The target is ThiS from Actinomycetota, a small sulfur-carrier protein of thiamine biosynthesis. Its binding site consists mostly of strands and neighbouring loops, and runs out along the C-terminal tail.

Target sequence: MQVIINGEARDVPPATTVADVVRSLTSAANGVAVAVNDQVVPRTGWADTAIGPDDRVDVLTAVQGG

Starting minibinder, 92 residues: NNSSLSDAAKRRFILKLLVFVIADYLGIDGVEPSEVDENKDEFTIGQYTYKVKREPNKLIVTLTDNKTGKVWKFERYYDKKTKQLTADVYEQ

Here is the predicted structure of the unmutated complex.
């Protein structure tokens, strides 16, 4: 299925979760926030939230400035 | 909301996402989406006060731990193109 991840179209398997998307983008243990279709998905819900066709997923990561 | 490209909508969405990345960075529990008032320049959730400054090209949140007085600044440029979306964090 096709989804939009951080503004880029990607093909992902059926039943891909928010947790799967985060793992594919970053290894950071903290400082990560996710939204699906402009709705924030808390970390406690990442593993239980499946992405659907044409969903927009935004993954924001905090990094030390400099 | 995919037919709207308004800057205001992008800024409101980025603030909510930024608050959640801040909470996740600092290990702050119990932040709910409904507690983020996207139309205010200052709000308190738990022991932390969030002060929001909206500049033309970026969003700035200054976070104060009211218990310790420690301060952080988080910045997100609206149009920053990177492989990942990032927010810059500065300890004060």
């Amino acid at each position: 299925m096709q989804v939009i991840i951080n503004g880029e179209a990607r093909d992902v398997p059926p039943a891909t979760t928010v947790a799967d998307v985060v793992r594919s983008l970053t290894s950071a243990a903290n400082g990560v926030a996710v939204a699906v279709n402009d709705q924030v998905v808390p970390r406690t819900g990442w593993a239980d939230t499946a992405i659907g066709p044409d969903d927009r997923v935004d993954v924001l990561t905090a990094v030390q400035g400099g | 909301n995919n037919s709207s490209l308004s800057d205001a909508a992008k800024r409101r969405f980025i603030l909510k996402l930024l608050v959640f990345v801040i909470a996740d960075y600092l290990g702050i529990d119990g932040v709910e989406p409904s507690e983020v008032d996207e139309n205010k320049d200052e709000f308190t959730i738990g022991q932390y006060t969030y002060k929001v400054k909206r500049e033309p090209n970026k969003l700035i949140v200054t976070l104060t731990d009211n218990k310790t007085g420690k301060v952080w600044k988080f910045e997100r440029y609206y149009d920053k193109k990177t492989k990942q979306l990032t927010a810059d964090v500065y300890e004060q």

All structures and binding effects described here are computed, not measured.

At the start, the binder's first helix lays Leu17, Leu18 and Val21 against a largely nonpolar surface around target Leu60, while binder Asp24 forms a salt bridge with target Arg43. The binder's fifth strand pairs with the backbone of target Thr61, Val63 and Gly65. Each step mutates the parent sequence, meaning the best binder so far.

## Step 1: Tyr25Thr, Ala87Asp, Asp88Glu

Within the binder, Tyr25Thr, Ala87Asp and Asp88Glu together greatly decrease predicted affinity for the target. The strand pairing slips, with position 87 bonding to target Val63 and Gly65 instead of Thr61 and Val63. On the helix, Thr25 only grazes target Gly31 and Ala62, which the tyrosine covered, and Glu88 finds no lasting partner. A charge at 87 may be unwelcome on this nonpolar surface, though no mutation is isolated. The starting design remains the parent sequence.

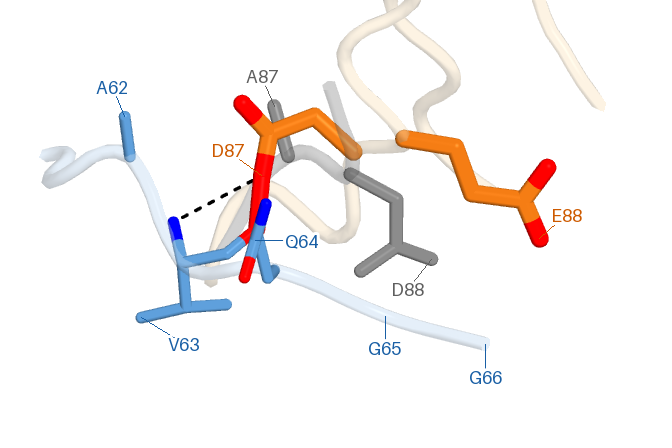
Ala87Asp and Asp88Glu near target Ala62 to Gly66, with the old binder laid onto the new pose, old side chains gray, new ones orange and target residues blue. The close-ups each come from a single predicted structure, whose polar contacts are dashed; the text goes by what most predictions agree on, which may be fewer bonds.

## Step 2: Leu85Gln

Predicted binding to the target after Leu85Gln: improved. On the fifth strand, leucine merely rests against target Asn6 and Asp58, whereas glutamine hydrogen-bonds to both, still touching target Leu60 and pairing with Thr61. Binder Tyr78 also gains a bond to the backbone of target Asn6. The amide probably helps by satisfying this polar edge of the site. Leu85Gln is carried forward.

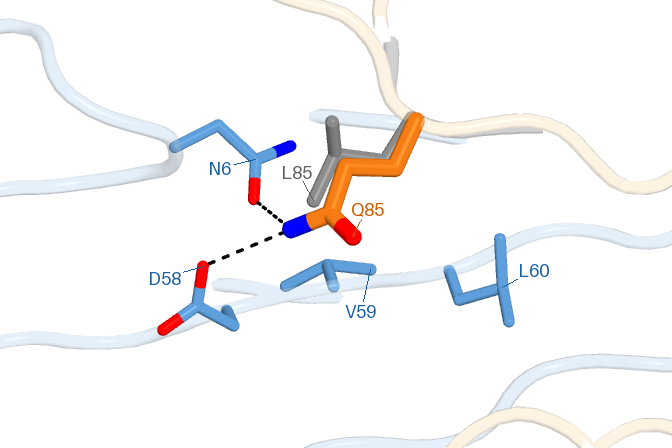
Leu85Gln beside target Asn6, Asp58, Val59 and Leu60.

## Step 3: Thr86Ile

According to the prediction, Thr86Ile makes the binder worse at holding the target. This strand residue trades faint contact with target Leu60 and Thr61 for packing against Val63. However, binder Tyr78 loses its bond to target Asn6, and binder Ala87 leaves target Ala62, losses that may outweigh the added nonpolar contact. Thr86 stays.

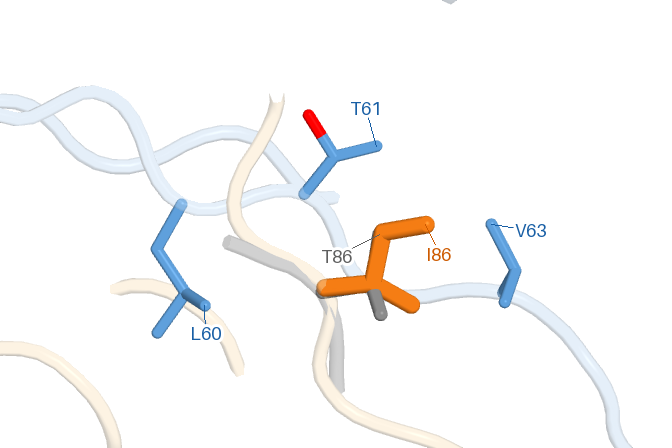
Thr86Ile with target Leu60, Thr61 and Val63.

## Step 4: Ala87Trp, Tyr90Thr

The Ala87Trp and Tyr90Thr changes sharply lower the binder's computed affinity. Tryptophan keeps the strand bonds and spreads over target Gly31, Leu60, Thr61 and Ala62, but binder Val21 and Tyr25 lose their hold on that alanine. Thr90 gives up the tyrosine's contact with target Gly65. The large ring may take up room the helix needs, although either mutation could contribute. Neither is kept.

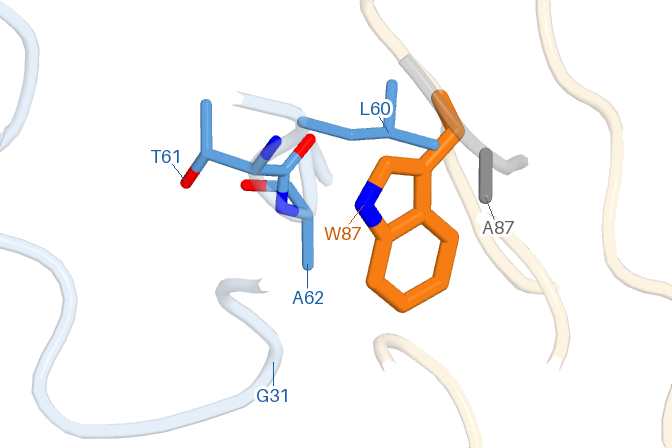
Ala87Trp among target Gly31, Leu60, Thr61 and Ala62.

## Step 5: Val21Ser

Modelled binding after Val21Ser: essentially unchanged. From the helix, valine touches target Gly31 to Ala33 and Leu60 to Ala62. Serine retains only the Leu60 packing but hydrogen-bonds to the Gly31 backbone, while binder Phe74 reaches target Ala62. These gains plausibly offset the lost surface. The parent sequence keeps Val21.

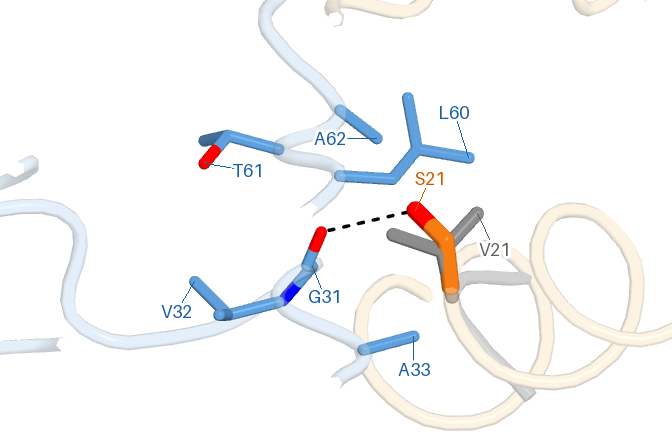
Val21Ser facing target Gly31 to Ala33 and Leu60 to Ala62.

## Step 6: Ala87Lys

The prediction is that Ala87Lys weakens the binder's hold. Lysine keeps the backbone bond to target Thr61 but loses the one to Val63, along with alanine's contact with Ala62. Binder Tyr78 and Gln85 also stop bonding to target Asn6. A long, charged side chain seems to fit poorly where the paired strands lie close. The mutation is dropped.

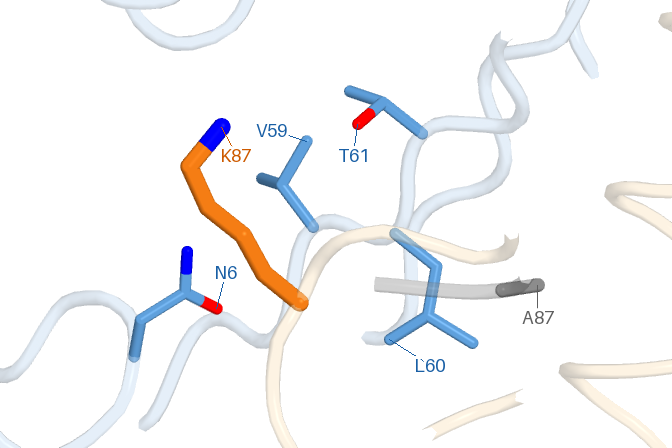
Ala87Lys near target Asn6, Val59, Leu60 and Thr61, with the old binder laid onto the new pose.

## Step 7: Phe20Met, Asp88Thr

Within the binder, Phe20Met and Asp88Thr increase expected affinity. Methionine on the helix meets target Val40 as phenylalanine did, and binder Pro33 now joins it. On the strand, Thr88 brushes target Val63 to Gly65, where aspartate brushed only Val63. Flexible methionine may fit more easily, and threonine generally favors strands, but the contacts change too little to settle the cause. Both mutations enter the parent sequence.

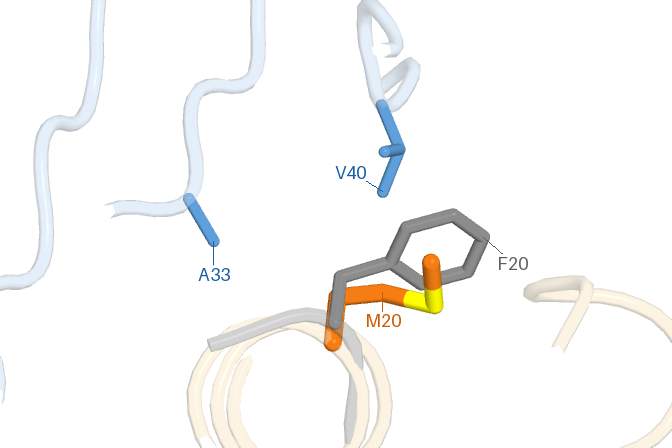
Phe20Met beside target Ala33 and Val40.

## Step 8: Asn1Leu, Gln85Arg, Ala87Gly

Predicted binding after Asn1Leu, Gln85Arg and Ala87Gly: greatly reduced. Position 1 has no stable target contact in either form. Arg85 makes a salt bridge with target Asp58, but neither it nor binder Tyr78 now hydrogen-bonds to target Asn6. Gly87 preserves the backbone pairing yet lacks the methyl group that met target Ala62, and it may loosen the strand. The two strand mutations cannot be separated here, and the whole set is discarded.

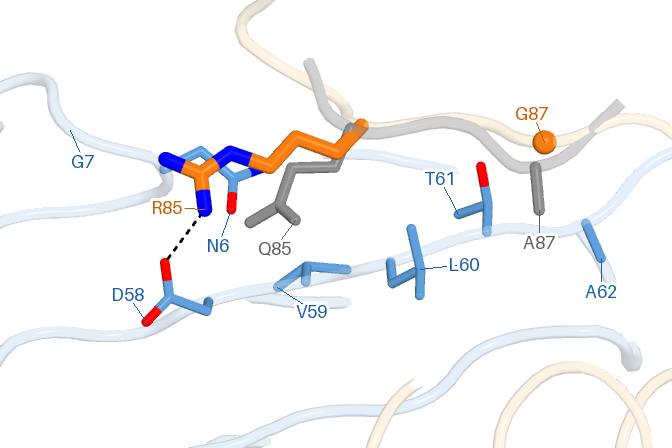
Gln85Arg and Ala87Gly with target Asn6, Gly7 and Asp58 to Ala62.

## Step 9: Ile14Asn, Arg76Gln, Gln85Trp

According to the prediction, Ile14Asn, Arg76Gln and Gln85Trp make the binder better at holding the target. In a binder loop, Asn14 bonds to the backbone of target Asp38, where isoleucine had no regular partner. Gln76, on the fourth strand, touches target Leu60 as arginine did. Trp85 gives up glutamine's hydrogen bond to target Asn6, but covers Asn6, Asp58 and Leu60 and still bonds to Asp58. Binder Lys83 gains a salt bridge with target Glu8.

An indole offers both a broad face and a hydrogen-bond donor, which may suit this border between polar and nonpolar surface. The credit belongs to the set, and all three mutations are carried forward.

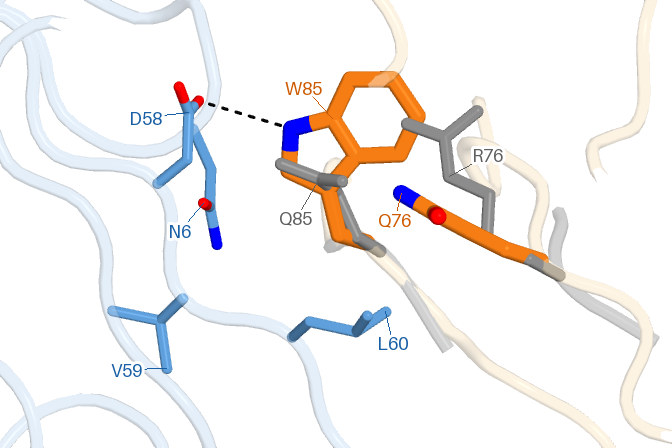
Gln85Trp and Arg76Gln around target Asn6, Asp58, Val59 and Leu60.

## Step 10: Leu17Phe, Pro33Ala

Together, Leu17Phe and Pro33Ala markedly decrease modelled affinity. Phenylalanine keeps leucine's contacts with target Ala33 to Ala35 and Leu60 and adds Asp58 and Val59, while the binder's loop position 33 still meets target Val40. Yet binder Asn14, Leu18 and Lys83 lose their links to target Asp38, Leu60 and Glu8, respectively. The bulkier ring may unseat the helix and its surroundings. The parent sequence stands.

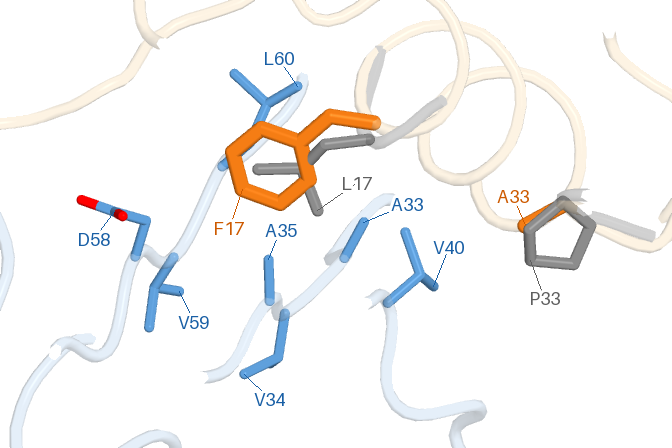
Leu17Phe and Pro33Ala with target Ala33 to Ala35, Val40 and Asp58 to Leu60.

## Step 11: Leu18Tyr, Ala87Thr

Computed binding after Leu18Tyr and Ala87Thr: much reduced. Tyr18 still lies against target Leu60. Thr87 keeps the strand bonds and the contact with target Ala62 but loses Leu60, and binder Tyr78 and Trp85 come away from target Asn6. Both mutations add bulk near target Leu60, so crowding is a plausible cause. Neither is retained.

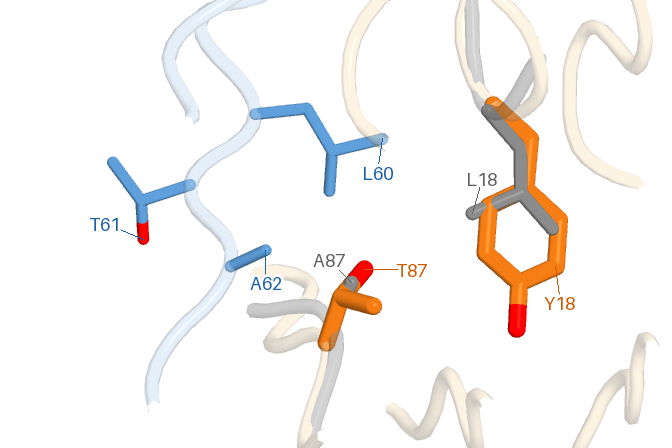
Ala87Thr and Leu18Tyr beside target Leu60, Thr61 and Ala62.

## Step 12: Leu18Val, Val21Ile, Gln76Ile

Leu18Val, Val21Ile and Gln76Ile are predicted to leave the binder worse at holding the target. Ile21 and Ile76 reproduce their predecessors' contacts, but the shorter Val18 scarcely reaches target Leu60, and binder Asp24 no longer sits against target Gly31. Thinner packing, or valine's lower preference for helices, could be responsible. All three are set aside.

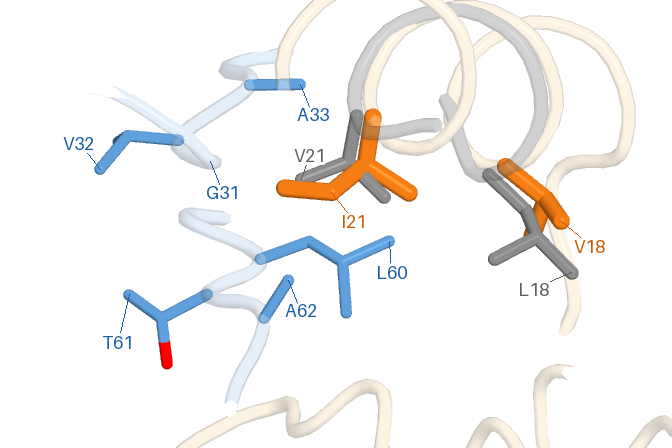
Val21Ile and Leu18Val facing target Gly31 to Ala33 and Leu60 to Ala62.

## Step 13: Arg12Asn, Ala87Phe

Within the binder, Arg12Asn and Ala87Phe cause a large fall in predicted affinity. The neutral Asn12 forfeits the loop's salt bridge with target Asp38. Phe87 keeps alanine's contacts, but binder Leu18 and Gln76 lose target Leu60, and binder Tyr78 loses its bond to target Asn6. Both the missing charge and the added bulk may matter. The parent sequence is unchanged.

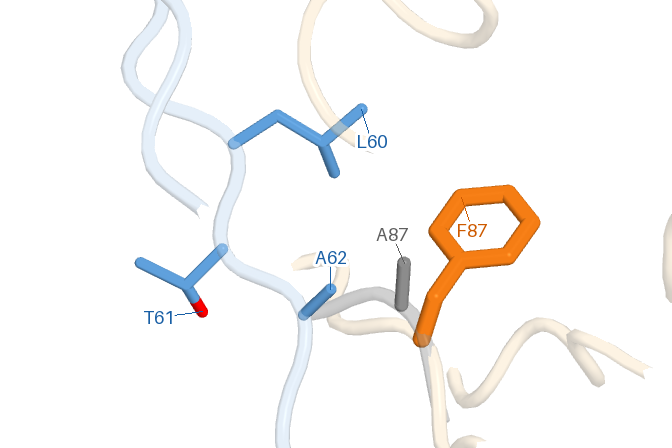
Ala87Phe with target Leu60, Thr61 and Ala62.

## Step 14: Ala87Met

Expected binding after Ala87Met: strongly reduced. The backbone bonds and the contact with target Ala62 survive, but binder positions 87 and 76 both lose target Leu60, and binder Tyr78 parts from target Asn6. Methionine is nonpolar and is the only change, which suggests that excess size is enough to disturb this position, even without a charge. Ala87 stays.

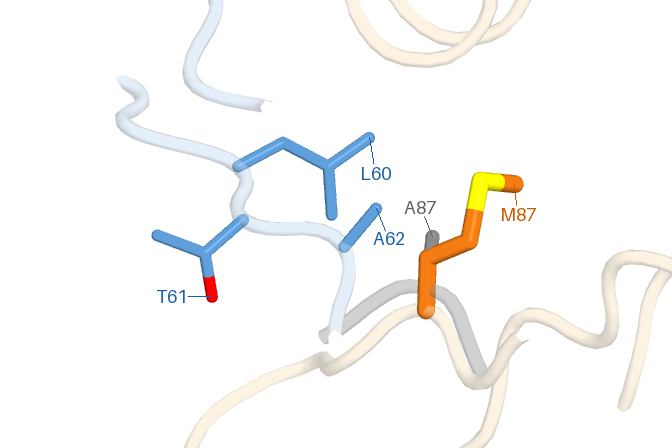
Ala87Met beside target Leu60, Thr61 and Ala62.

## Step 15: Lys16Gln

According to the prediction, Lys16Gln makes the binder no better or worse at holding the target. Lysine only skims target Val40 from the helix, and glutamine is similarly loose near target Asp38 and Val40. The charge at this peripheral position appears to matter little. The parent sequence keeps Lys16.

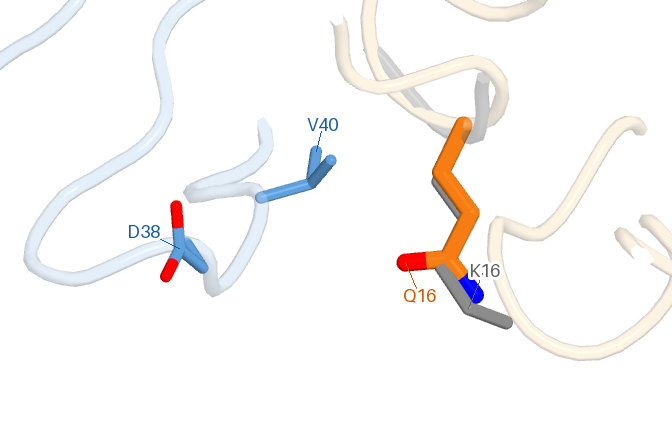
Lys16Gln near target Asp38 and Val40.

## Step 16: Val21Ala, Gln76Met

The Val21Ala and Gln76Met changes leave computed affinity about the same. Of valine's broad footprint, alanine keeps only target Leu60, which binder Met76 also touches, as glutamine did. Taken with the serine variant, this suggests that position 21 tolerates a smaller side chain despite its many neighbours. Neither mutation is adopted.

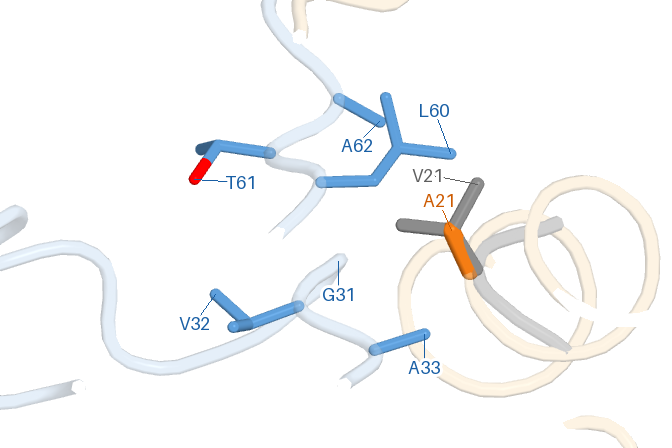
Val21Ala facing target Gly31 to Ala33 and Leu60 to Ala62.

## Step 17: Arg11Gln, Asn14Arg, Tyr78His

Predicted binding after Arg11Gln, Asn14Arg and Tyr78His: far weaker. Gln11 loses arginine's faint contact with target Asn6 to Glu8, and Arg14 trades the bond to the backbone of target Asp38 for a salt bridge with Asp58. His78 fails to engage target Asn6, while binder Trp85 loses both that residue and its bond to target Asp58. The new salt bridge apparently cannot make up for the disrupted polar network. None is kept.

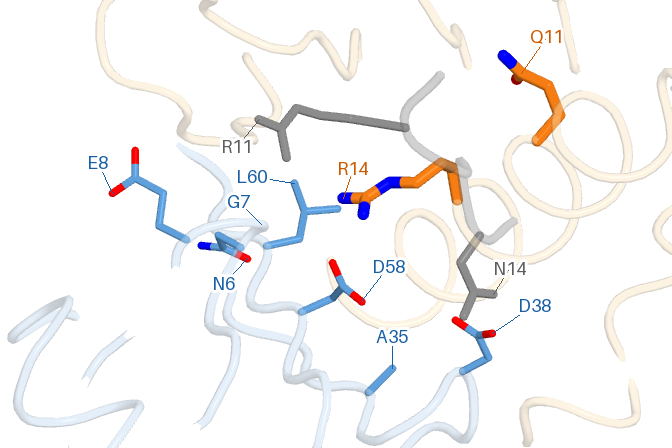
Asn14Arg and Arg11Gln with target Asn6 to Glu8, Ala35, Asp38, Asp58 and Leu60.

## Step 18: Leu17Phe, Asp24Tyr

In the prediction, Leu17Phe and Asp24Tyr make the binder much worse at holding the target. Phe17 again extends to target Asp58 and Val59, and binder Leu18 again loses target Leu60. Tyr24 leans on target Arg43 and bonds to its backbone, but gives up aspartate's salt bridge and its side-chain bonds to the backbone of target Gly31 and Val32. Crowding and the lost charge pair may both contribute. The mutations are dropped.

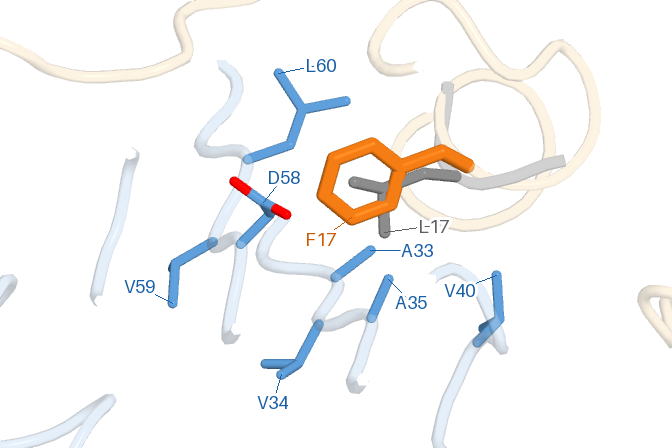
Leu17Phe with target Ala33 to Ala35, Val40 and Asp58 to Leu60.

## The resulting design

The best design comes from step 9 and carries Ile14Asn, Phe20Met, Arg76Gln, Leu85Trp and Asp88Thr relative to the start. It is predicted to bind far better than the starting design, with a confidently modelled interface.

Final sequence: NNSSLSDAAKRRFNLKLLVMVIADYLGIDGVEPSEVDENKDEFTIGQYTYKVKREPNKLIVTLTDNKTGKVWKFEQYYDKKTKQWTATVYEQ

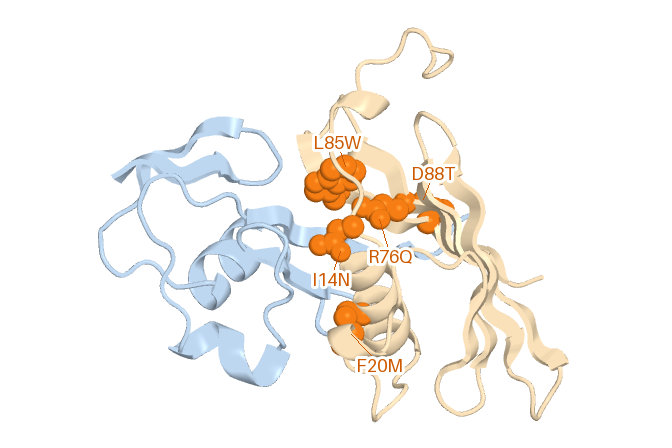
The whole final complex, with the target pale blue, the binder pale orange and the side chains that differ from the start as orange spheres.

## What the target wants

The predictions favor a binder strand paired through positions 85, 87 and 89 with target Thr61, Val63 and Gly65. Alanine is preferred at 87: lysine and methionine each hurt alone, and every combination that replaces it also fares far worse. Position 85 appears to need a side chain that covers target Leu60 while hydrogen-bonding to Asp58, as glutamine and tryptophan do, with binder Tyr78 holding target Asn6 nearby.

On the binder's helix, the favored arrangement has leucines at 17 and 18 against target Leu60, Met20 against target Val40, and Asp24 paired with target Arg43. Binder Arg12 and Asn14 add polar links to target Asp38. These preferences come from combined mutations and are less certain. Binder position 16 tolerates glutamine, and position 21 accepts smaller residues.

The predictions argue against bulk or charge at binder position 87, isoleucine at 86 and, more tentatively, phenylalanine at 17. A side chain that gains contacts for itself tends to be a poor trade when its neighbours lose their grip on target Asn6, Leu60 or Ala62.